The binder covers a surface of an Imm40 family immunity protein from Gammaproteobacteria that is built from several strands and their neighbouring loops. Leucines, aromatic rings and acidic side chains lie here around a pair of glycines. The binder, a helical minibinder of 92 residues, lays its second helix across this surface, with further contacts from the preceding loop and its C-terminal end.

Target sequence: MNIPEELKGKEITLGHLHLSEIAWRKIDALKLVGHLQSKGDFILGGDVLKKEVDGYRPNYDSWYLNQEDGDATQSAERARNYINKYPEGDYAFVFVVA

Starting binder sequence: MSEERRELAERARELMKELKKAKEDILGGKMAFDAVDTPRDKAFLAQRLIKGLRGFIKLNERAGTLTPEDRERAEDAIERAEELVEILAALD

In silico complex, binder last:
């Protein structure tokens, strides 16, 4: 996944979970969704992490496409709807992109 | 530790062992359940596995390469991973 210039330096690393994947705070995650949508990339889903003393950790929340194939626009709309349930601040999001 | 929690922990260990094999067989690579210590972190790995398995199904369906056998294996692993997430949430 090619990271837009405006998002460089905003990555939240997950080395404490032994993952090489990148998490994003709400405002940055929404920007990434828009970028992915503009490229026609398909967002299969994602996971929600909550900021804690020793790093971002899962809060057992996630989303995915599970019933109907949509297009890239529909996948982006679902991602935005899910992310927007959360307040800015203590939450981060990790995506699965096809 | 109560008897209920012990039973849940034993079931979780069984599921993690089965899912480690299922991931290797279906998606390749290793599951890192042992690399993390807490129920919440193990649940995160299980949730990532669920998404990987659903991605496998979706991509192979769109390509016309999804066999009934692969679908059944992936769906069974998803069910086991969903059970694991529930157990780990109860242990947290």
């Amino acid at each position: 996944m090619n990271i837009p210039e405006e998002l460089k330096g905003k990555e939240i690393t997950l080395g404490h979970l032994h993952l090489s994947e990148i998490a994003w705070r709400k405002i940055d995650a929404l920007k990434l969704v828009g970028h992915l949508q503009s490229k026609g990339d398909f967002i299969l889903g994602g996971d929600v992490l909550k900021k804690e003393v020793d790093g971002y950790r899962p809060n057992y929340d996630s989303w995915y496409l599970n019933q109907e194939d949509g297009d890239a626009t529909q996948s982006a709309e679902r991602a935005r709807n899910y992310i927007n349930k959360y307040p800015e601040g203590d939450y981060a999001f990790v995506f699965v992109v096809a | 530790m109560s008897e209920e929690r012990r039973e849940l922990a034993e079931r979780a260990r069984e599921l993690m062992k089965e899912l480690k094999k299922a991931k290797e067989d279906i998606l390749g690579g290793k599951m890192a359940f042992d690399a993390v210590d807490t129920p919440r972190d193990k649940a995160f790995l299980a949730q990532r596995l669920i998404k990987g398995l659903r991605g496998f199904i979706k991509l192979n369906e769109r390509a016309g390469t999804l066999t009934p056998e692969d679908r059944e294996r992936a769906e069974d692993a998803i069910e086991r991973a969903e059970e694991l997430v529930e157990i780990l949430a109860a242990l947290d």

All structures here are generated by a model, and the effects on binding are computed from them rather than measured. Each mutant is built from and compared with the reference, the best design so far, which is initially the starting binder. Swaps always refer to binder residues.

## Mutant 1: F44I, R73E and A89V

Binder F44, on the second helix, sits among target L17, L19, D47, L49 and P58. On the third helix, A89 rests against target Y60, while R73 makes no lasting contact. With all three swapped, predicted affinity falls. The mutant cannot be placed reliably on the target; losing the aromatic ring is a plausible cause, but the swaps are not separated.

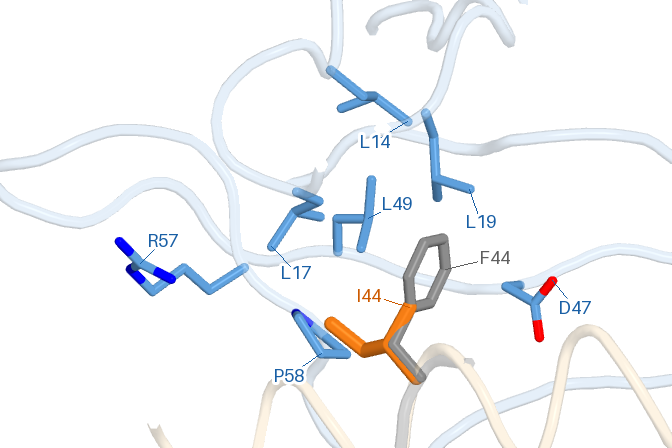
F44I laid onto the reference pose near target L17, L19, L49 and P58, with the old side chain gray, the new one orange and target residues blue. Here and below, any dashes link polar atoms that lie close in one sampled model; the text counts only contacts that most of the models share.

## Mutant 2: L59F

Binder L59, late in the second helix, only grazes target A98. Phenylalanine here is computed to be unfavorable. No dependable bound structure emerges, so the contacts offer no explanation.

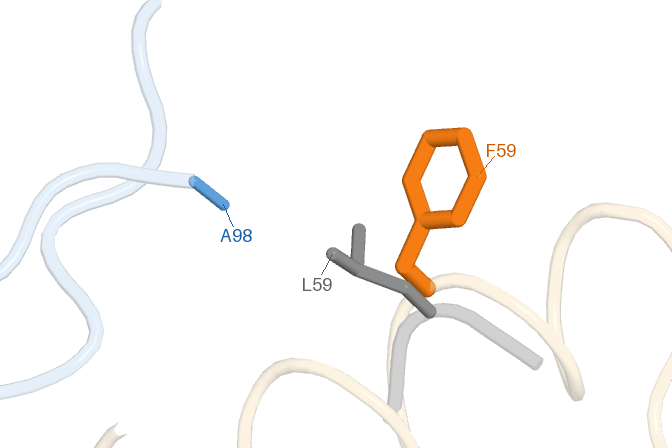
L59F beside target A98.

## Mutant 3: A35G, R40K and L59Y

Binder A35 touches target H18 and forms a backbone hydrogen bond with it. Binder R40 makes a salt bridge with target E52 and lies against Y60, and binder L59 brushes target A98. The combination is predicted to weaken binding. Its position on the target is uncertain, and no single swap can be blamed.

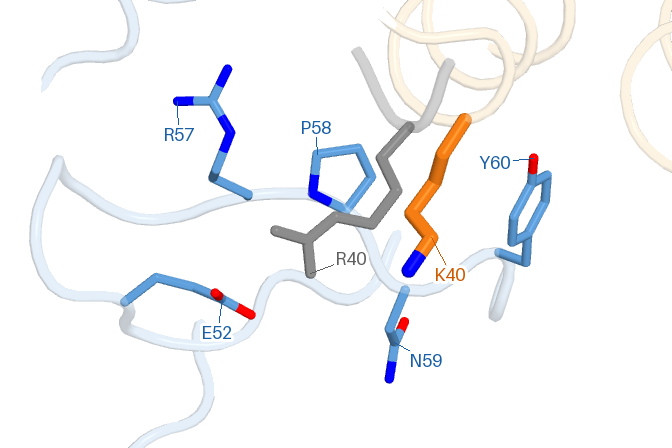
R40K with target E52, R57 and Y60.

## Mutant 4: F44D

This swap changes only binder F44, whose ring is surrounded by target leucines, P58 and D47. Predicted affinity falls. Although the model settles on no clear arrangement, aspartate would presumably sacrifice nonpolar packing and bring a negative charge near target D47.

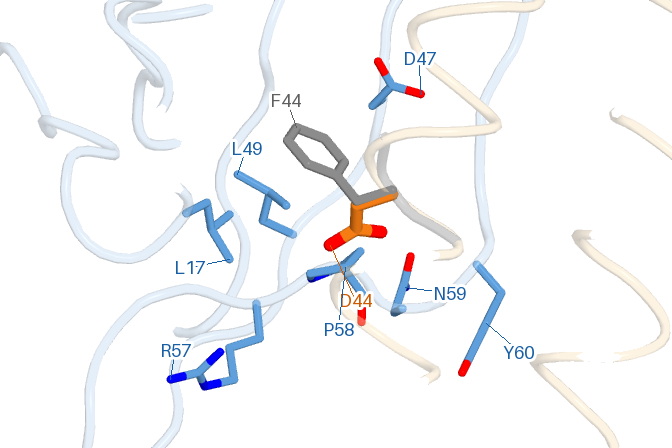
F44D laid onto the reference pose, near target L17, D47, L49 and P58.

## Mutant 5: D41T, F44Q and Q47R

Binder D41 touches target L17 and pairs with target R57. Binder F44 occupies the leucine-rich patch, and binder Q47 hydrogen-bonds to the backbone of target Y60. Together the swaps are computed to be unfavorable. The new contacts are unresolved; a polar glutamine may suit the patch poorly, though the other swaps could contribute.

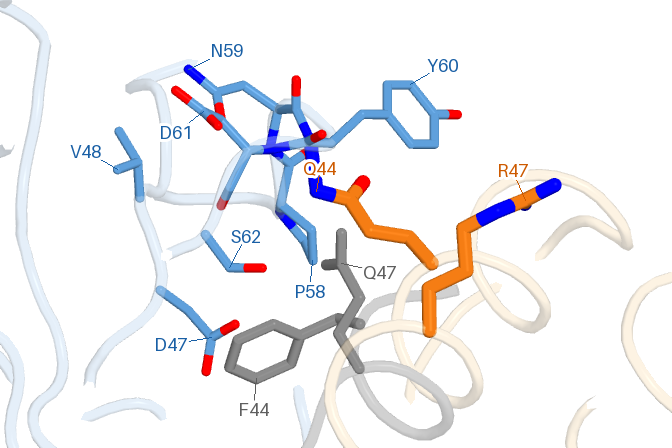
F44Q and Q47R near target D47, P58, Y60 and S62.

## Mutant 6: F44V

Valine replaces binder F44, keeping a nonpolar group opposite target L17, L19 and L49. The swap is predicted to weaken binding. There is no trustworthy pose to inspect, but the result suggests that the site needs size or a flat ring as well as hydrophobicity.

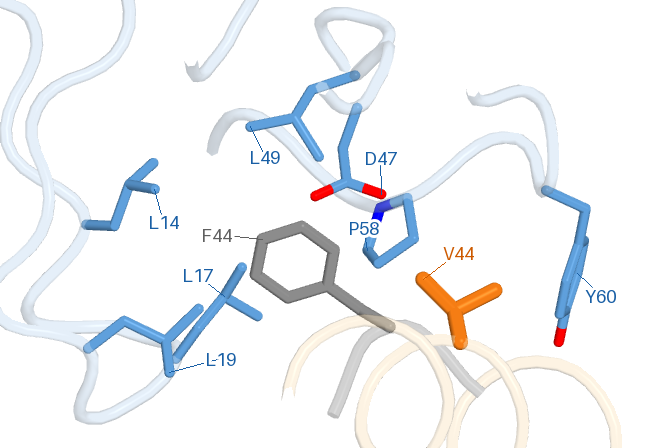
F44V among target L17, L19, L49 and P58.

## Mutant 7: R40Y

Early in the second helix, binder R40 pairs with target E52 and has packing and a backbone hydrogen bond with Y60, while lying near the like charge of target R57. With tyrosine, predicted affinity falls. The binding geometry is left uncertain, but the salt bridge may be worth more than any relief from repulsion.

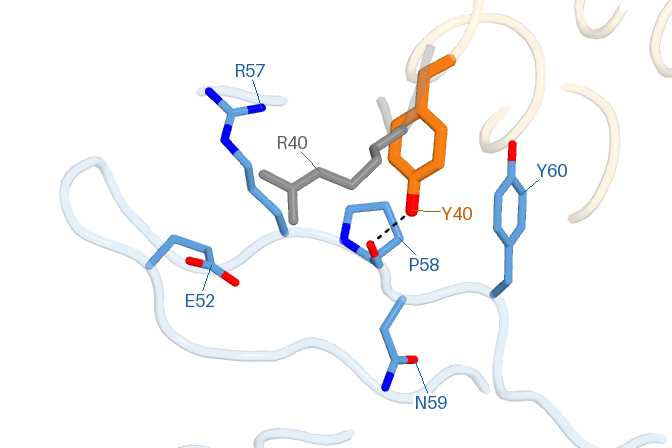
R40Y near target E52, R57 and Y60.

## Mutant 8: K51H

Binder K51, midway along the second helix, lies over target G45, G46 and V96. It forms a salt bridge with target D47 and hydrogen bonds with S62 and the G46 backbone. Predicted affinity rises sharply with histidine, and this mutant becomes the reference.

Binder H51 keeps the packing, adds target Y64 and hydrogen-bonds to D47. Because glycines have no side chains, a flat ring can probably lie closely over them, offering a polar nitrogen with less flexibility to lose than lysine.

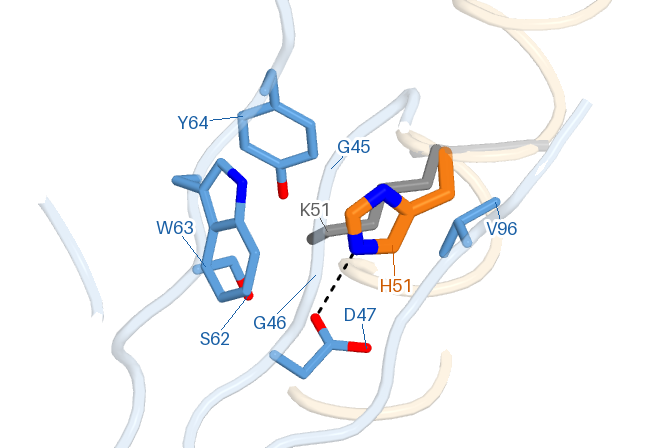
K51H with target G45, G46, D47, Y64 and V96.

## Mutant 9: K58F

Two turns farther along, binder K58 leans on target F42. Phenylalanine is predicted to strengthen binding and is carried forward. The ring meets target F42, L44 and A98, a nonpolar cluster that likely suits it better than a charged chain. Binder R54 also gains a hydrogen bond to the backbone of target L65.

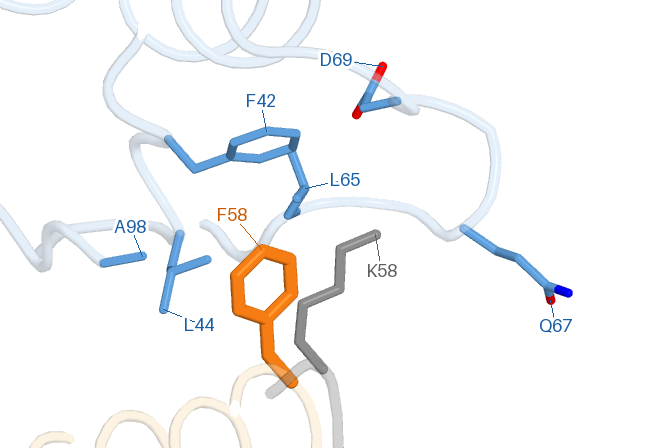
K58F with target F42, L44 and A98.

## Mutant 10: R48Y

Binder R48 forms salt bridges with target E21 and D47. Its replacement by tyrosine is computed to be unfavorable. The new ring touches target L19 and E21 and hydrogen-bonds to E21, which apparently cannot make up for losing a positive charge between the acids.

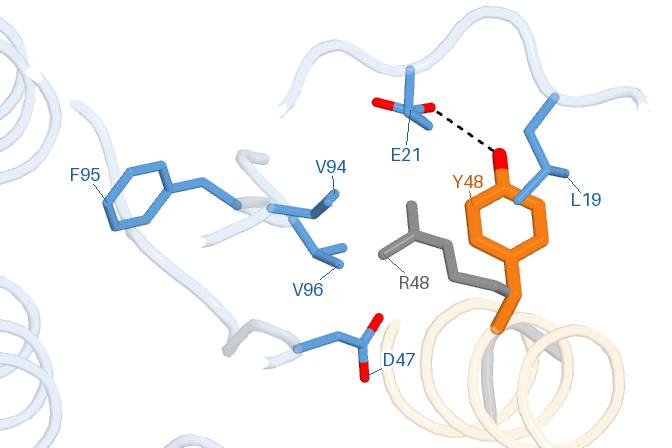
R48Y near target L19, E21 and D47.

## Mutant 11: P39A, Q47Y and L88A

Binder P39 and L88 only skim target Y60, whereas binder Q47 rests on it and hydrogen-bonds to its backbone. Predicted affinity is about the same after these swaps, and the reference stays. Binder Y47 preserves both interactions and adds contact with target S62. Elsewhere, some contacts form while the bond from binder R54 to target L65 is lost, so small effects may cancel.

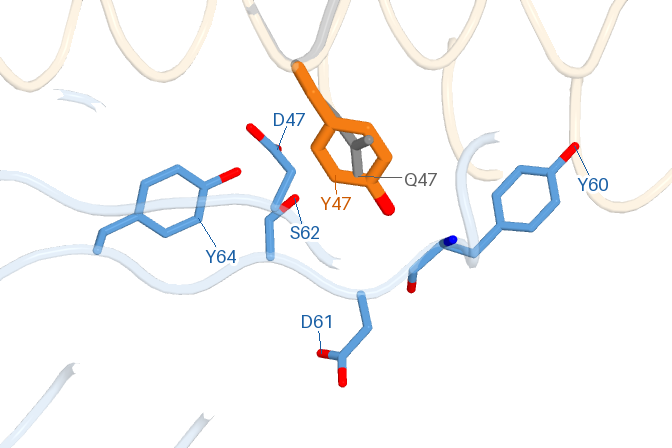
Q47Y beside target Y60 and S62.

## Mutant 12: A35E

In the loop before the second helix, binder A35 meets target H18 through packing and a backbone hydrogen bond. Glutamate leaves predicted affinity essentially unchanged and is not adopted. Both contacts persist, suggesting that they depend little on this side chain.

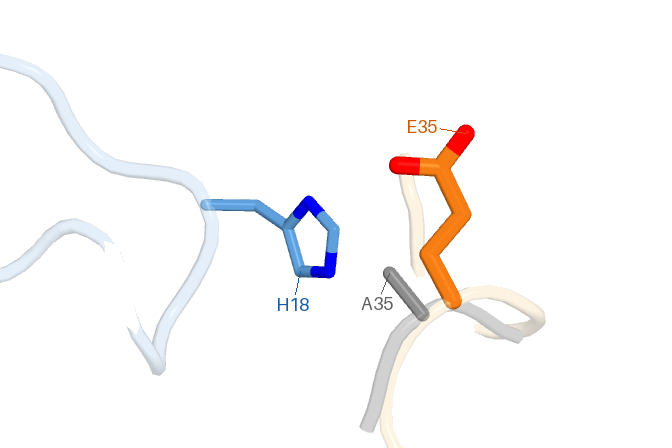
A35E beside target H18.

## Mutant 13: R48A

This swap trims binder R48, the partner of target E21 and D47, to a methyl group. Predicted affinity falls. Alanine makes no stable contact, and binder A35 and D41 lose touch with target H18 and L17, respectively. As with tyrosine, the missing salt bridges are the likely cause.

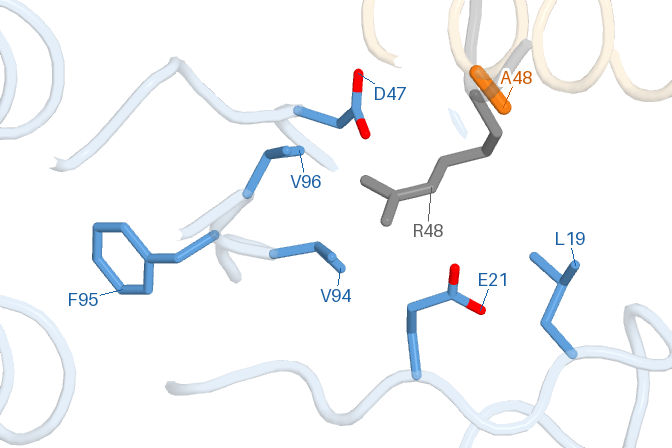
R48A with target L19, E21 and D47.

## Mutant 14: A43Y, L45F and I50F

Binder A43 lies against target Y60, binder L45 brushes target L17 and L19, and binder I50 meets target Y64. Making all three aromatic is predicted to weaken binding greatly. The rings still find partners: Y43 on target P58 and Y60, F45 on L19, and F50 on Y64. However, binder Q47 loses its hydrogen bond to the target Y60 backbone. The added bulk may shift the helix, though the contacts do not fully explain so large a drop.

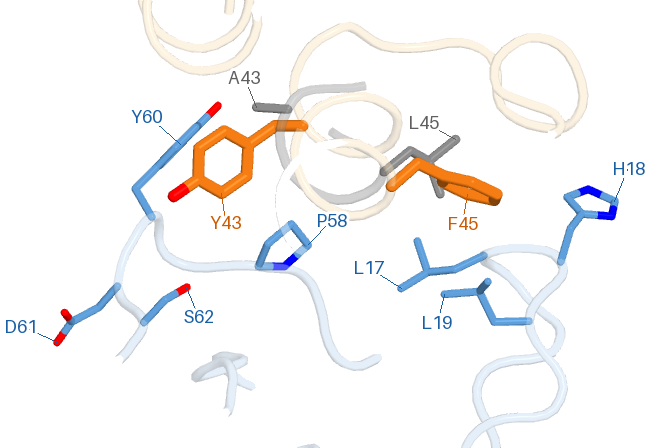
A43Y and L45F near target L17, L19, P58 and Y60.

## Mutant 15: D41G, F44A and R62Q

Binder D41 contacts target L17 and R57, binder F44 fills the leucine-rich patch, and binder R62 lies on target F42. This set is computed to be strongly unfavorable. Glycine has no persistent partner, alanine reaches only target L17 and P58, and glutamine scarcely meets F42. Binder R40 and Q47 also lose interactions with target Y60. Truncating F44 probably contributes, given the earlier single swaps, but its share is unknown.

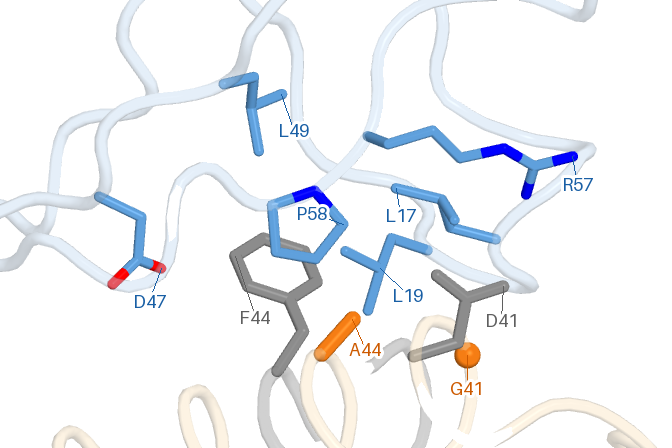
F44A and D41G with target L17, L19, L49, R57 and P58.

## Mutant 16: D41I, L45M and G55K

Binder D41 touches target L17 and forms a salt bridge with R57. Binder L45 only grazes target L17 and L19, as binder G55 does target L44. Predicted affinity rises, and all three swaps enter the reference.

Binder K55 now lies along target L44 and A98 and hydrogen-bonds to the V97 backbone. Binder I41 rests on target P58, while M45 has no consistent contact. Binder R40 gains a hydrogen bond to the target P58 backbone, and binder A35 releases target H18. The new interactions plausibly outweigh those lost, but no swap can be credited alone.

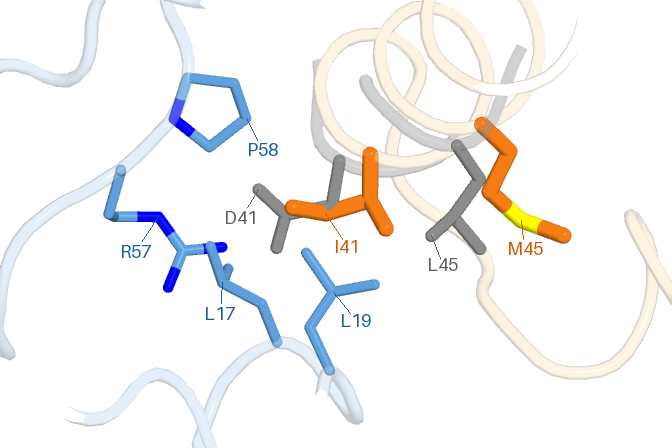
D41I and L45M with target L17, L19, R57 and P58.

## Mutant 17: D92L

The binder's terminal residue, D92, both touches and hydrogen-bonds to target Y60. Leucine is predicted to weaken binding. It retains the packing without the hydrogen bond, which suggests that the polar interaction is useful here.

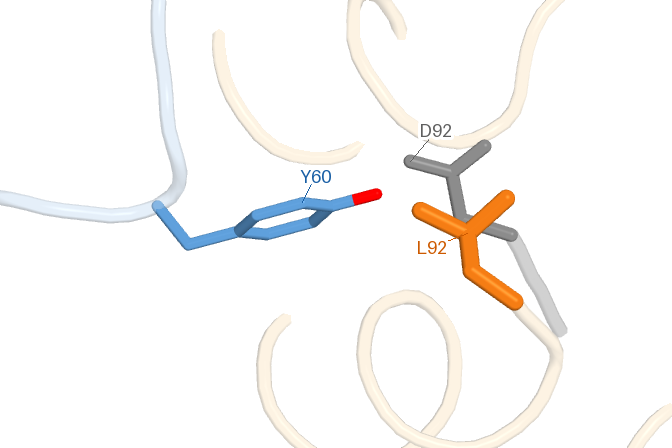
D92L beside target Y60.

## Mutant 18: F44M

In the current reference, binder F44 contacts target L19, D47, L49 and P58. With methionine, predicted affinity falls. The new chain reaches target L17, L19 and P58 but no longer D47 or L49. A flexible chain seems to fill this site less well than a broad, rigid ring.

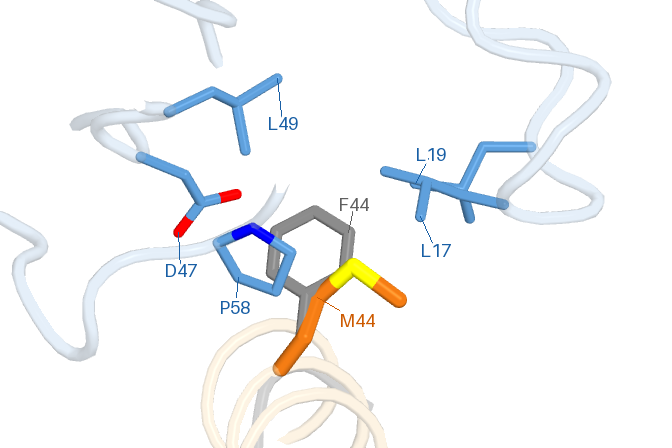
F44M among target L17, L19, D47, L49 and P58.

## Mutant 19: H51L

Binder H51 covers target G45, G46, Y64 and V96, and now hydrogen-bonds to both D47 and the G46 backbone. Leucine is computed to be highly unfavorable. It touches the same glycines, tyrosine and valine but forms neither hydrogen bond, probably leaving polar target groups covered and without a partner.

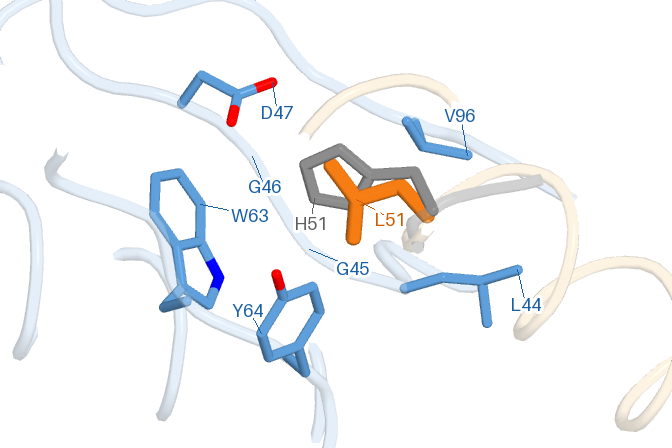
H51L with target G45, G46, D47, Y64 and V96.

## What the target asks of a binder

The best design overall is mutant 16, which carries D41I, L45M, K51H, G55K and K58F. Its predicted affinity is far above that of the starting binder, and its interface is modelled with confidence.

Final binder sequence: MSEERRELAERARELMKELKKAKEDILGGKMAFDAVDTPRIKAFMAQRLIHGLRKFIFLNERAGTLTPEDRERAEDAIERAEELVEILAALD

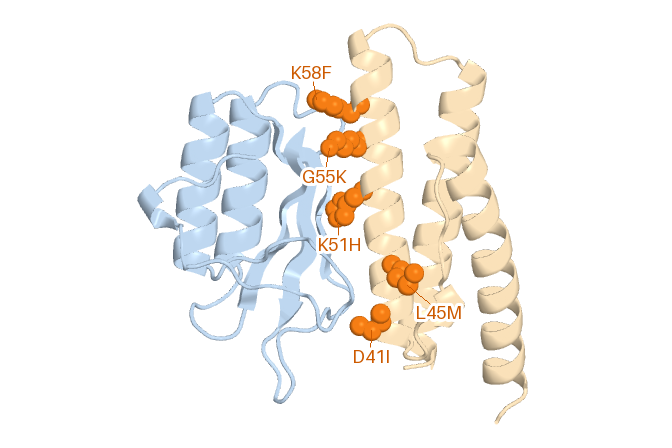
The final complex, with the target pale blue, the binder pale orange and side chains that differ from the start as orange spheres.

The predictions favor an interface centred on binder positions 44, 48 and 51, along one face of the second helix. Position 44 prefers phenylalanine against target L19, L49 and P58, and position 48 prefers arginine between target E21 and D47. Position 51 does best with histidine, which combines packing over the target glycines with hydrogen bonding.

Farther along, phenylalanine at binder position 58 suits the nonpolar cluster of target F42, L44 and A98. Binder K55 reaches the same area, although it is favored only as part of a set with I41 and M45. Around target Y60, the predictions support keeping the polar contacts of binder R40 and D92, and perhaps the hydrogen bond from position 47.

The predictions disfavor smaller, polar or flexible replacements at binder position 44, loss of the positive charge at 48, and leucine in place of the hydrogen-bonding residues at 51 and 92. They also argue against phenylalanine at 59 and against adding rings at 43, 45 and 50 together. Rings appear to help where they match the local surface and leave its polar groups with partners.